The surface this binder covers is made mostly of loops, where exposed tryptophans and a methionine lie among glutamates, lysines and backbone groups free to form hydrogen bonds. It belongs to a DUF3074 domain-containing protein from Coniochaeta, and the sequence here may be just one domain of it.

The target sequence: MSPKASPERDEIASIQHWSVYGQKGEPSARRIEPEEWEVKSFKRPASTKWKGSVPADQVLQLLNGFCPTVMEEKWFVYSDGPDAAGNAAIHMHRSWCGEKMVELRIKVPLEDGELANADARIKEIVWESDPTRWRWASEEFAKATAIEVCDWVMDVKLGISK

The starting design, a 64-residue minibinder: MDREAFEKIREVLRELARENNYETYRKFNRLVMGIDREQAERMAEEYAEEGDEEAASVLEFLLQ

Predicted complex (target, then binder):
């Protein structure tokens, strides 16, 4: 049977997308600080190596993160680092309850302690695996969520090889 | 979560309807992050059994 989307299936998919991702965001002009929102830690983190890239001209947008300003914005994102070796972590939280859903571990190219004009490299994804926090959690859904939060909320297009 | 805490959340939701901005949303975030989802589900069932459908609906909204 063809998986052709019907009008009813298209409507359901749109409601589900809005429910998870909310209103489309814009890149932040400033670095969001962790103290700007109330957040929770992972309850049961799971992780796996994950190869991918962040385009050079979007690394700053990713490090800046995103802070919601209206109820229709459903994500809070902030980052740690990069440290002297270029290691950074991107923390992605649901906005209402502050639950942590995904963390990306990345390597950011630096020149003399400053961002180099080069792609960053994704090393690892960490996600919430406790079903009381994320009922349908899986490696596949975690990766899909990270991709869509970066794109929809922050306008960051991750380069993922399958 | 008890009924007093839930009434504070309802007040902030009314405030958000009037003032949809960062300051009000952060108040909402601070209150909602303390919700125990199982407790909220039971509380919604209790309100529905009592005939208070509005309260039950608000709790279901918070759980989505």
């Amino acid at each position: 049977m063809s998986p052709k989307a019907s009008p009813e299936r298209d409507e359901i998919a749109s409601i589900q997308h809005w429910s998870v991702y909310g209103q489309k965001g814009e890149p932040s002009a400033r670095r969001i600080e962790p103290e700007e929102w109330e957040v929770k830690s992972f309850k049961r983190p799971a992780s796996t190596k994950w190869k991918g890239s962040v385009p050079a001209d979007q690394v700053l947008q990713l490090l800046n993160g995103f802070c919601p300003t209206v109820m229709e914005e459903k994500w809070f994102v902030y980052s740690d680092g990069p440290d002297a070796a270029g290691n950074a972590a991107i923390h992605m939280h649901r906005s209402w309850c502050g639950e942590k859903m995904v963390e990306l571990r990345i390597k950011v190219p630096l020149e003399d302690g400053e961002l180099a004009n080069a792609d960053a490299r994704i090393k690892e994804i960490v996600w919430e695996s406790d079903p009381t926090r994320w009922r349908w959690a899986s490696e596949e859904f975690a990766k899909a969520t990270a991709i869509e939060v970066c794109d929809w909320v922050m306008d960051v297009k991750l380069g993922i090889s399958k | 979560m008890d009924r007093e805490a839930f009434e504070k959340i309802r007040e902030v939701l009314r405030e958000l309807a009037r003032e949809n901005n960062y300051e009000t949303y952060r108040k909402f975030n601070r209150l909602v992050m303390g919700i125990d989802r199982e407790q909220a589900e039971r509380m919604a069932e209790e309100y529905a059994e009592e005939g208070d459908e509005e309260a039950a609906s608000v709790l279901e909204f918070l759980l989505q």

All structures and rankings here are computed predictions of the interface, untested by experiment.

At the start, most contacts come from the binder's second helix, which lies across three stretches of the target: E35 to K40, C67 to E73, and S95 to C97. Each candidate makes one replacement in the best design so far, the incumbent, and is compared with it.

The first candidate, R26N in the second helix, ranks far lower than the starting design. The arginine rests against the target's E36 and W37, hydrogen-bonds to the backbone of E35 and forms a salt bridge with E38. With asparagine, no reliable pose is predicted, probably because a short, neutral side chain lacks the reach and charge that suit this acidic patch.

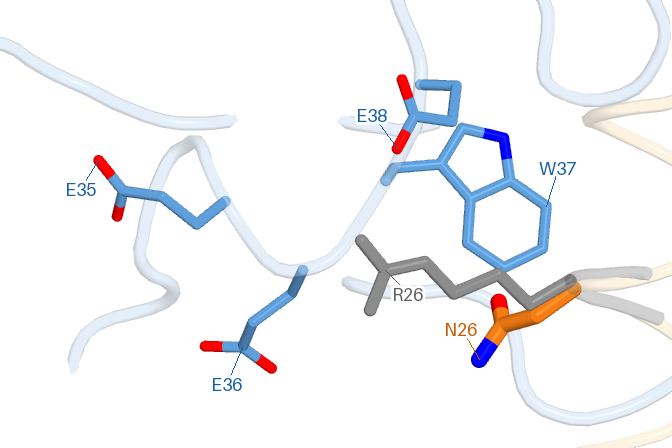
R26N laid onto the earlier design's pose, with the old side chain in gray, the new one in orange and target residues E35, E36, W37 and E38 in blue. Each close-up shows one of several predicted models, with close polar atoms joined by dashes; only those that persist from model to model count as bonds in the text.

V32L, at the end of the same helix, ranks higher and becomes the incumbent. Valine sits against the target's W96 and C97, whereas leucine only grazes K40 and W96, so its own contacts do not explain the gain.

Elsewhere, binder N20 gains contact with target M71, and binder A40 with target W96. Binder Y25 trades hydrogen bonds to the backbone of target M71 and E73 for one to the backbone of W96, and binder Y22 stops leaning on target T69. The larger side chain may help by changing how the whole binder settles.

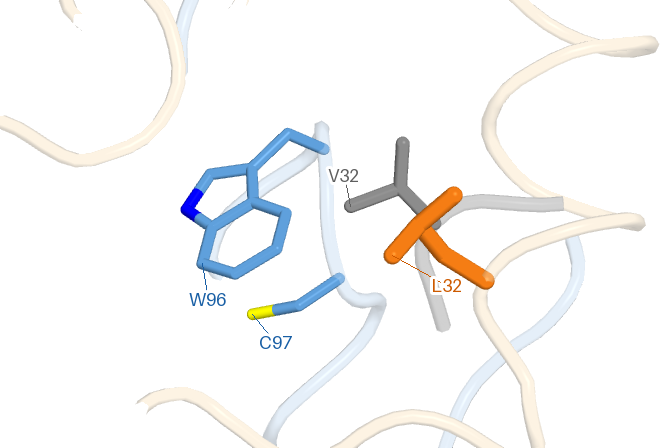
V32L beside target residues W96 and C97.

With Y25F, in the middle of the second helix, the ranking holds about level and the incumbent stays. The tyrosine nestles among the target's W37, P68, V70, M71, S95 and W96, hydrogen-bonding to S95 and the backbone of W96. Phenylalanine keeps those neighbors without the hydrogen bonds, which suggests that the ring matters more than the hydroxyl.

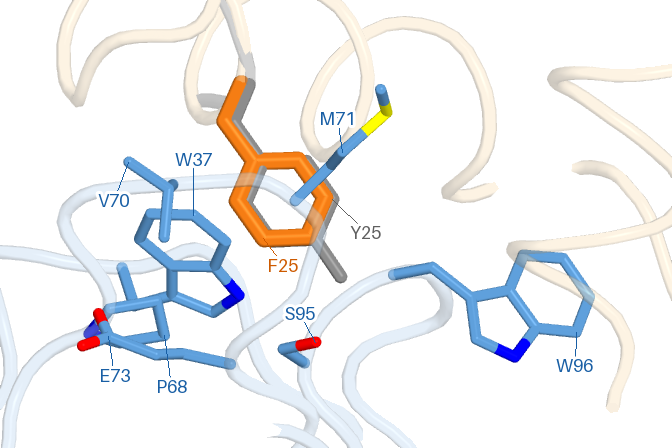
Y25F among target residues including W37, M71, S95 and W96.

F61L, in the fourth helix, ranks about the same and is not kept. In the incumbent, F61 touches the target's W18, M71, E72 and K74, with a backbone hydrogen bond to K74. Leucine retains only W18 and M71, so the other contacts seem dispensable.

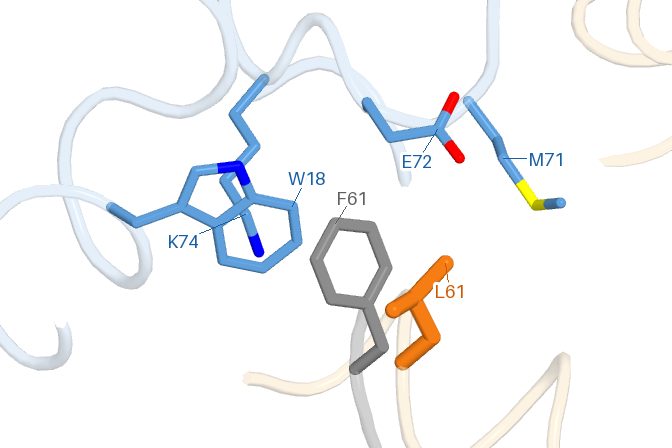
F61L with target residues W18, M71, E72 and K74.

Near the start of the second helix, Y22S ranks lower. The tyrosine lies against the target's W37 and C67 and hydrogen-bonds to the backbone of E36. Serine gives these up, though it touches target T69 and keeps the backbone-to-backbone hydrogen bond there. Binder R26 also loses its bond to the target's E35 backbone and its salt bridge with E38, so the ring may help hold that arginine in place.

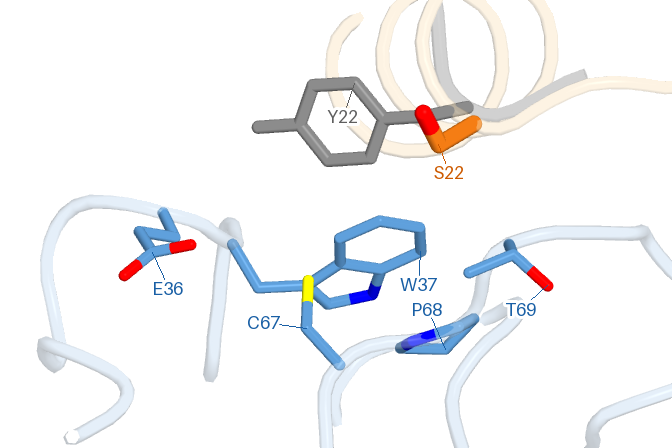
Y22S near target residues E36, W37, C67 and T69.

N29W, further along that helix, drops the candidate far lower in the ranking. The asparagine fits against the target's W37 and E38 and hydrogen-bonds to the backbone of E38 and S95, linking two loops. The tryptophan version cannot be placed on the target with confidence. Its bulky ring probably does not fit, and it cannot both donate and accept hydrogen bonds as the amide does.

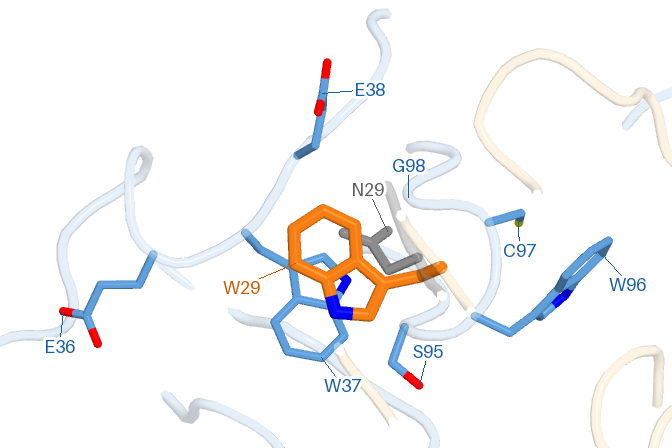
N29W with target residues E36 to E38 and S95 to G98.

Y25H ranks far lower than the incumbent. Where tyrosine fills the space among the target's W37, P68, V70, M71 and W96, histidine yields no dependable pose. Since phenylalanine is tolerated, missing the hydroxyl is an unlikely cause. More plausibly, histidine's ring is too small and polar for these greasy neighbors.

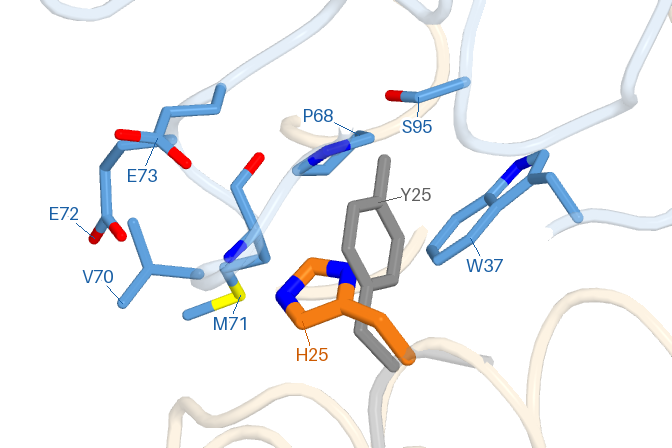
Y25H laid onto the earlier design's pose, near target residues W37, P68, V70, M71 and S95.

The candidate with L63M, in the fourth helix, ranks higher. Both leucine and methionine lie against the target's W96, so the contacts do not account for the difference, although a flexible, sulfur-bearing chain may fit the ring more comfortably. The incumbent now carries V32L and L63M.

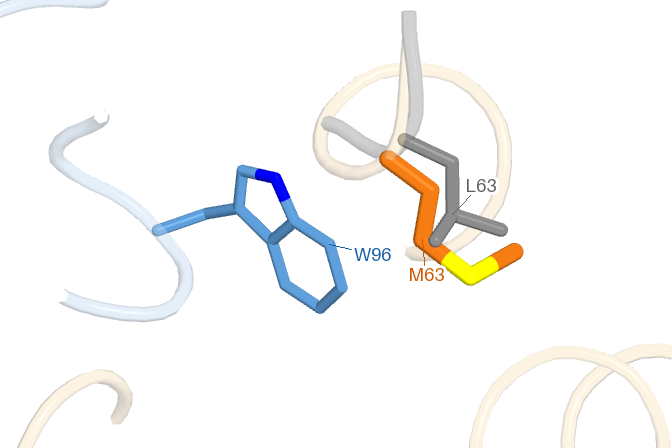
L63M next to target residue W96.

F61M comes out about even with this new incumbent and is set aside. Methionine keeps contact with the target's W18 and M71, along with the backbone hydrogen bond to K74, but no longer rests against E72 and K74. Binder I35 picks up a backbone hydrogen bond to target K40, with no evident net benefit.

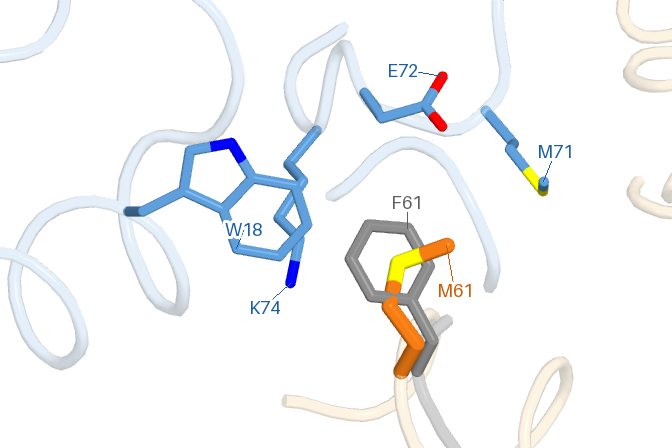
F61M with target residues W18, M71, E72 and K74.

Y25F, now tried with L63M present, leaves the ranking essentially unchanged. Once more the ring keeps its neighbors while the hydrogen bonds to the target's S95 and W96 disappear, supporting the idea that they add little overall. The incumbent keeps its tyrosine.

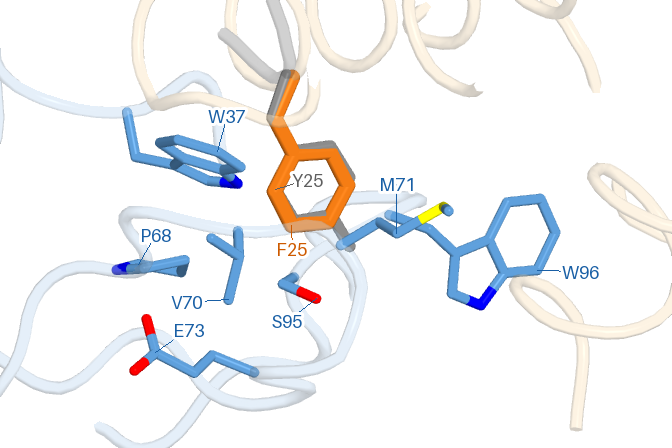
Y25F surrounded by target residues including W37, P68, V70, M71 and W96.

At the binder's C-terminus, Q64N ranks neither clearly higher nor lower, and glutamine stays. Both residues touch the target's S19 and make a backbone hydrogen bond to R94, so shortening the side chain appears to disturb little.

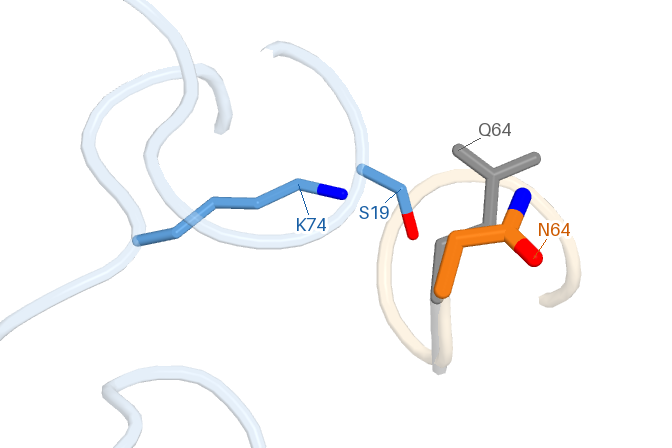
Q64N with target residues S19 and K74.

F61H ranks roughly alongside the incumbent and does not displace it. Histidine merely brushes the target's W18 and K74, giving up phenylalanine's contacts with M71 and E72 and its backbone bond to K74. Binder I35 again gains a backbone hydrogen bond to target K40. That might compensate, but leucine is tolerated without it, so the simpler reading is that position 61 asks little of its side chain.

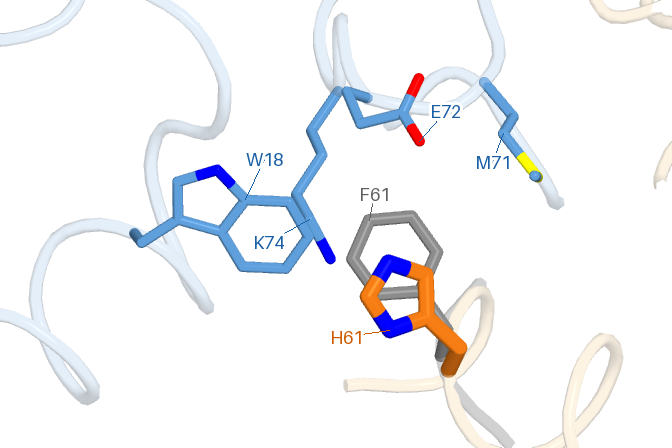
F61H beside target residues W18, M71, E72 and K74.

In the loop after the second helix, M33E ranks far lower. The methionine lies along the target's E38 and K40, and with glutamate the prediction finds no convincing pose. Although the lysine might seem an inviting partner, repulsion from E38 or the cost of partly burying a charge could outweigh that attraction.

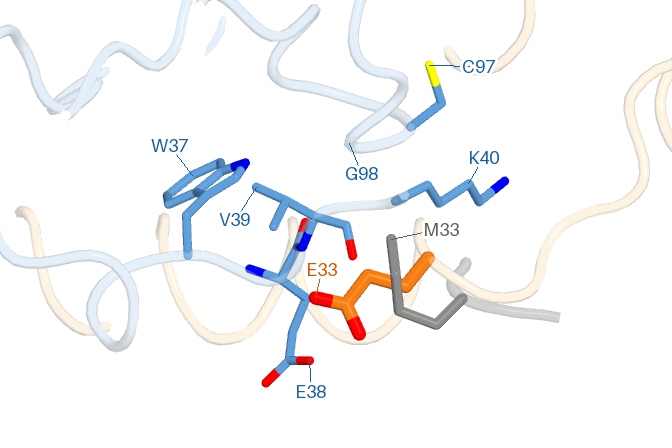
M33E laid onto the earlier design's pose, with target residues W37 to K40, C97 and G98.

Y22E sends the ranking far lower. Like serine, glutamate holds on to the target's T69 but loses the tyrosine's contacts with W37, C67 and the E36 backbone. It also puts a negative charge close to E36, while binder R26 loses its E35 backbone bond, its snug fit against E36 and its E38 salt bridge. Charge repulsion on top of the missing ring would explain a larger penalty than serine's.

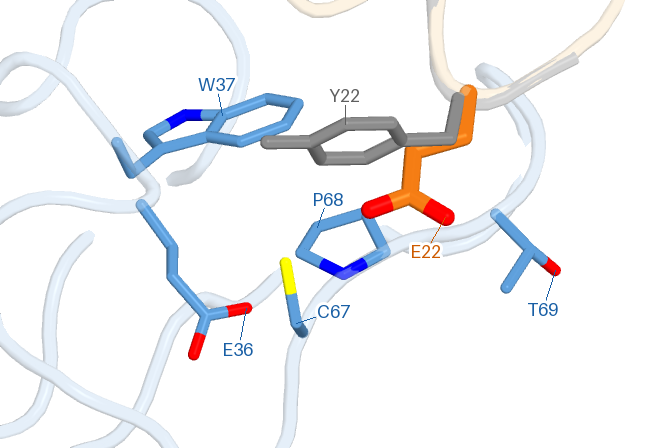
Y22E near target residues E36, W37, C67 and T69.

The N29L candidate ranks far lower, with no trustworthy pose. Leucine is close to asparagine in size, but its side chain cannot hydrogen-bond to the backbone of the target's E38 and S95. Taken with the tryptophan result, this points to a need for the amide's polar groups, beyond simply fitting the space.

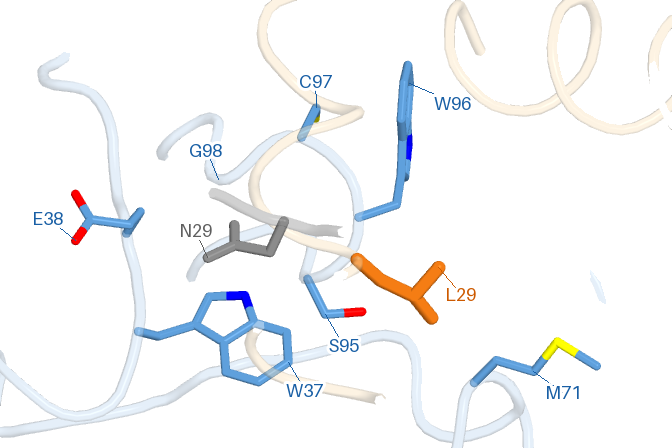
N29L laid onto the earlier design's pose, among target residues including W37, E38, S95 and W96.

R30Q, in the second helix, makes no real difference to the ranking and is not carried forward. In the incumbent this arginine touches the target's E38 without the salt bridge it has in the starting design. Glutamine makes the same contact, so a positive charge seems optional here.

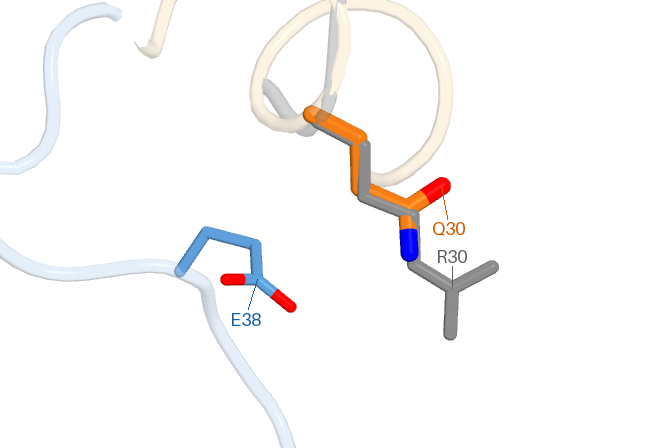
R30Q next to target residue E38.

With Y25Q, the candidate ranks far lower. Glutamine can form hydrogen bonds, but it has no ring to set against the target's W37, M71 and W96, and its placement on the target is uncertain. This agrees with the phenylalanine and histidine results: the site appears to need a large, mostly nonpolar ring.

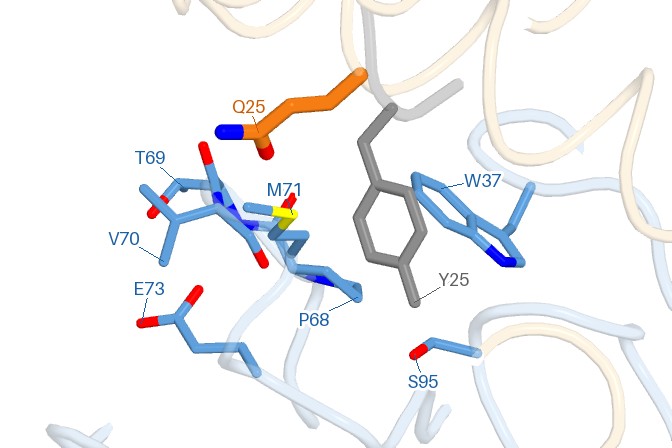
Y25Q laid onto the earlier design's pose, near target residues W37, P68, V70, M71 and S95.

The best design overall carries V32L and L63M. It ranks far higher than the start, and its interface is predicted with confidence.

Its sequence: MDREAFEKIREVLRELARENNYETYRKFNRLLMGIDREQAERMAEEYAEEGDEEAASVLEFLMQ

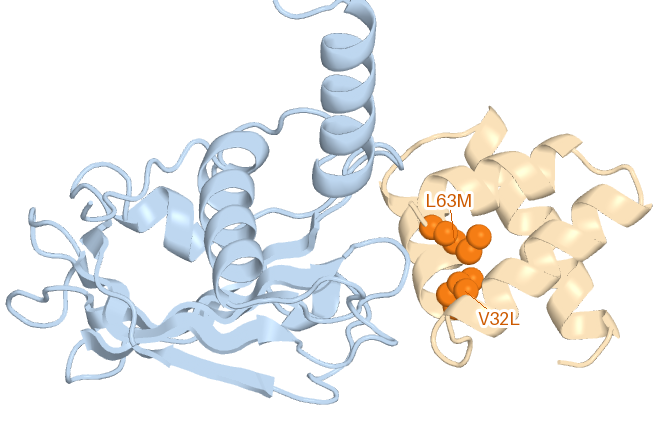
The whole final complex, with the target in pale blue, the binder in pale orange and the changed side chains, L32 and M63, as orange spheres.

Against this target, the predictions favor a binder anchored by its second helix. Position 25 suits tyrosine or phenylalanine, set among the target's W37, M71 and W96. Position 29 favors asparagine, bonded to the backbone of two target loops. Along the target's acidic E35 to E38 stretch, the preferred residues are tyrosine at binder position 22 and arginine at 26, with methionine favored over glutamate at 33.

Around that core, leucine at 32 and methionine at 63, both near target W96, each improve the predicted interface, though their own contacts do not show why. Binder positions 30, 61 and 64 accept the replacements tried. The predictions argue against acidic side chains near the target's E36 and E38, short polar residues at binder positions 22 and 26, smaller polar substitutes for the ring at 25, and hydrophobic replacements for the amide at 29.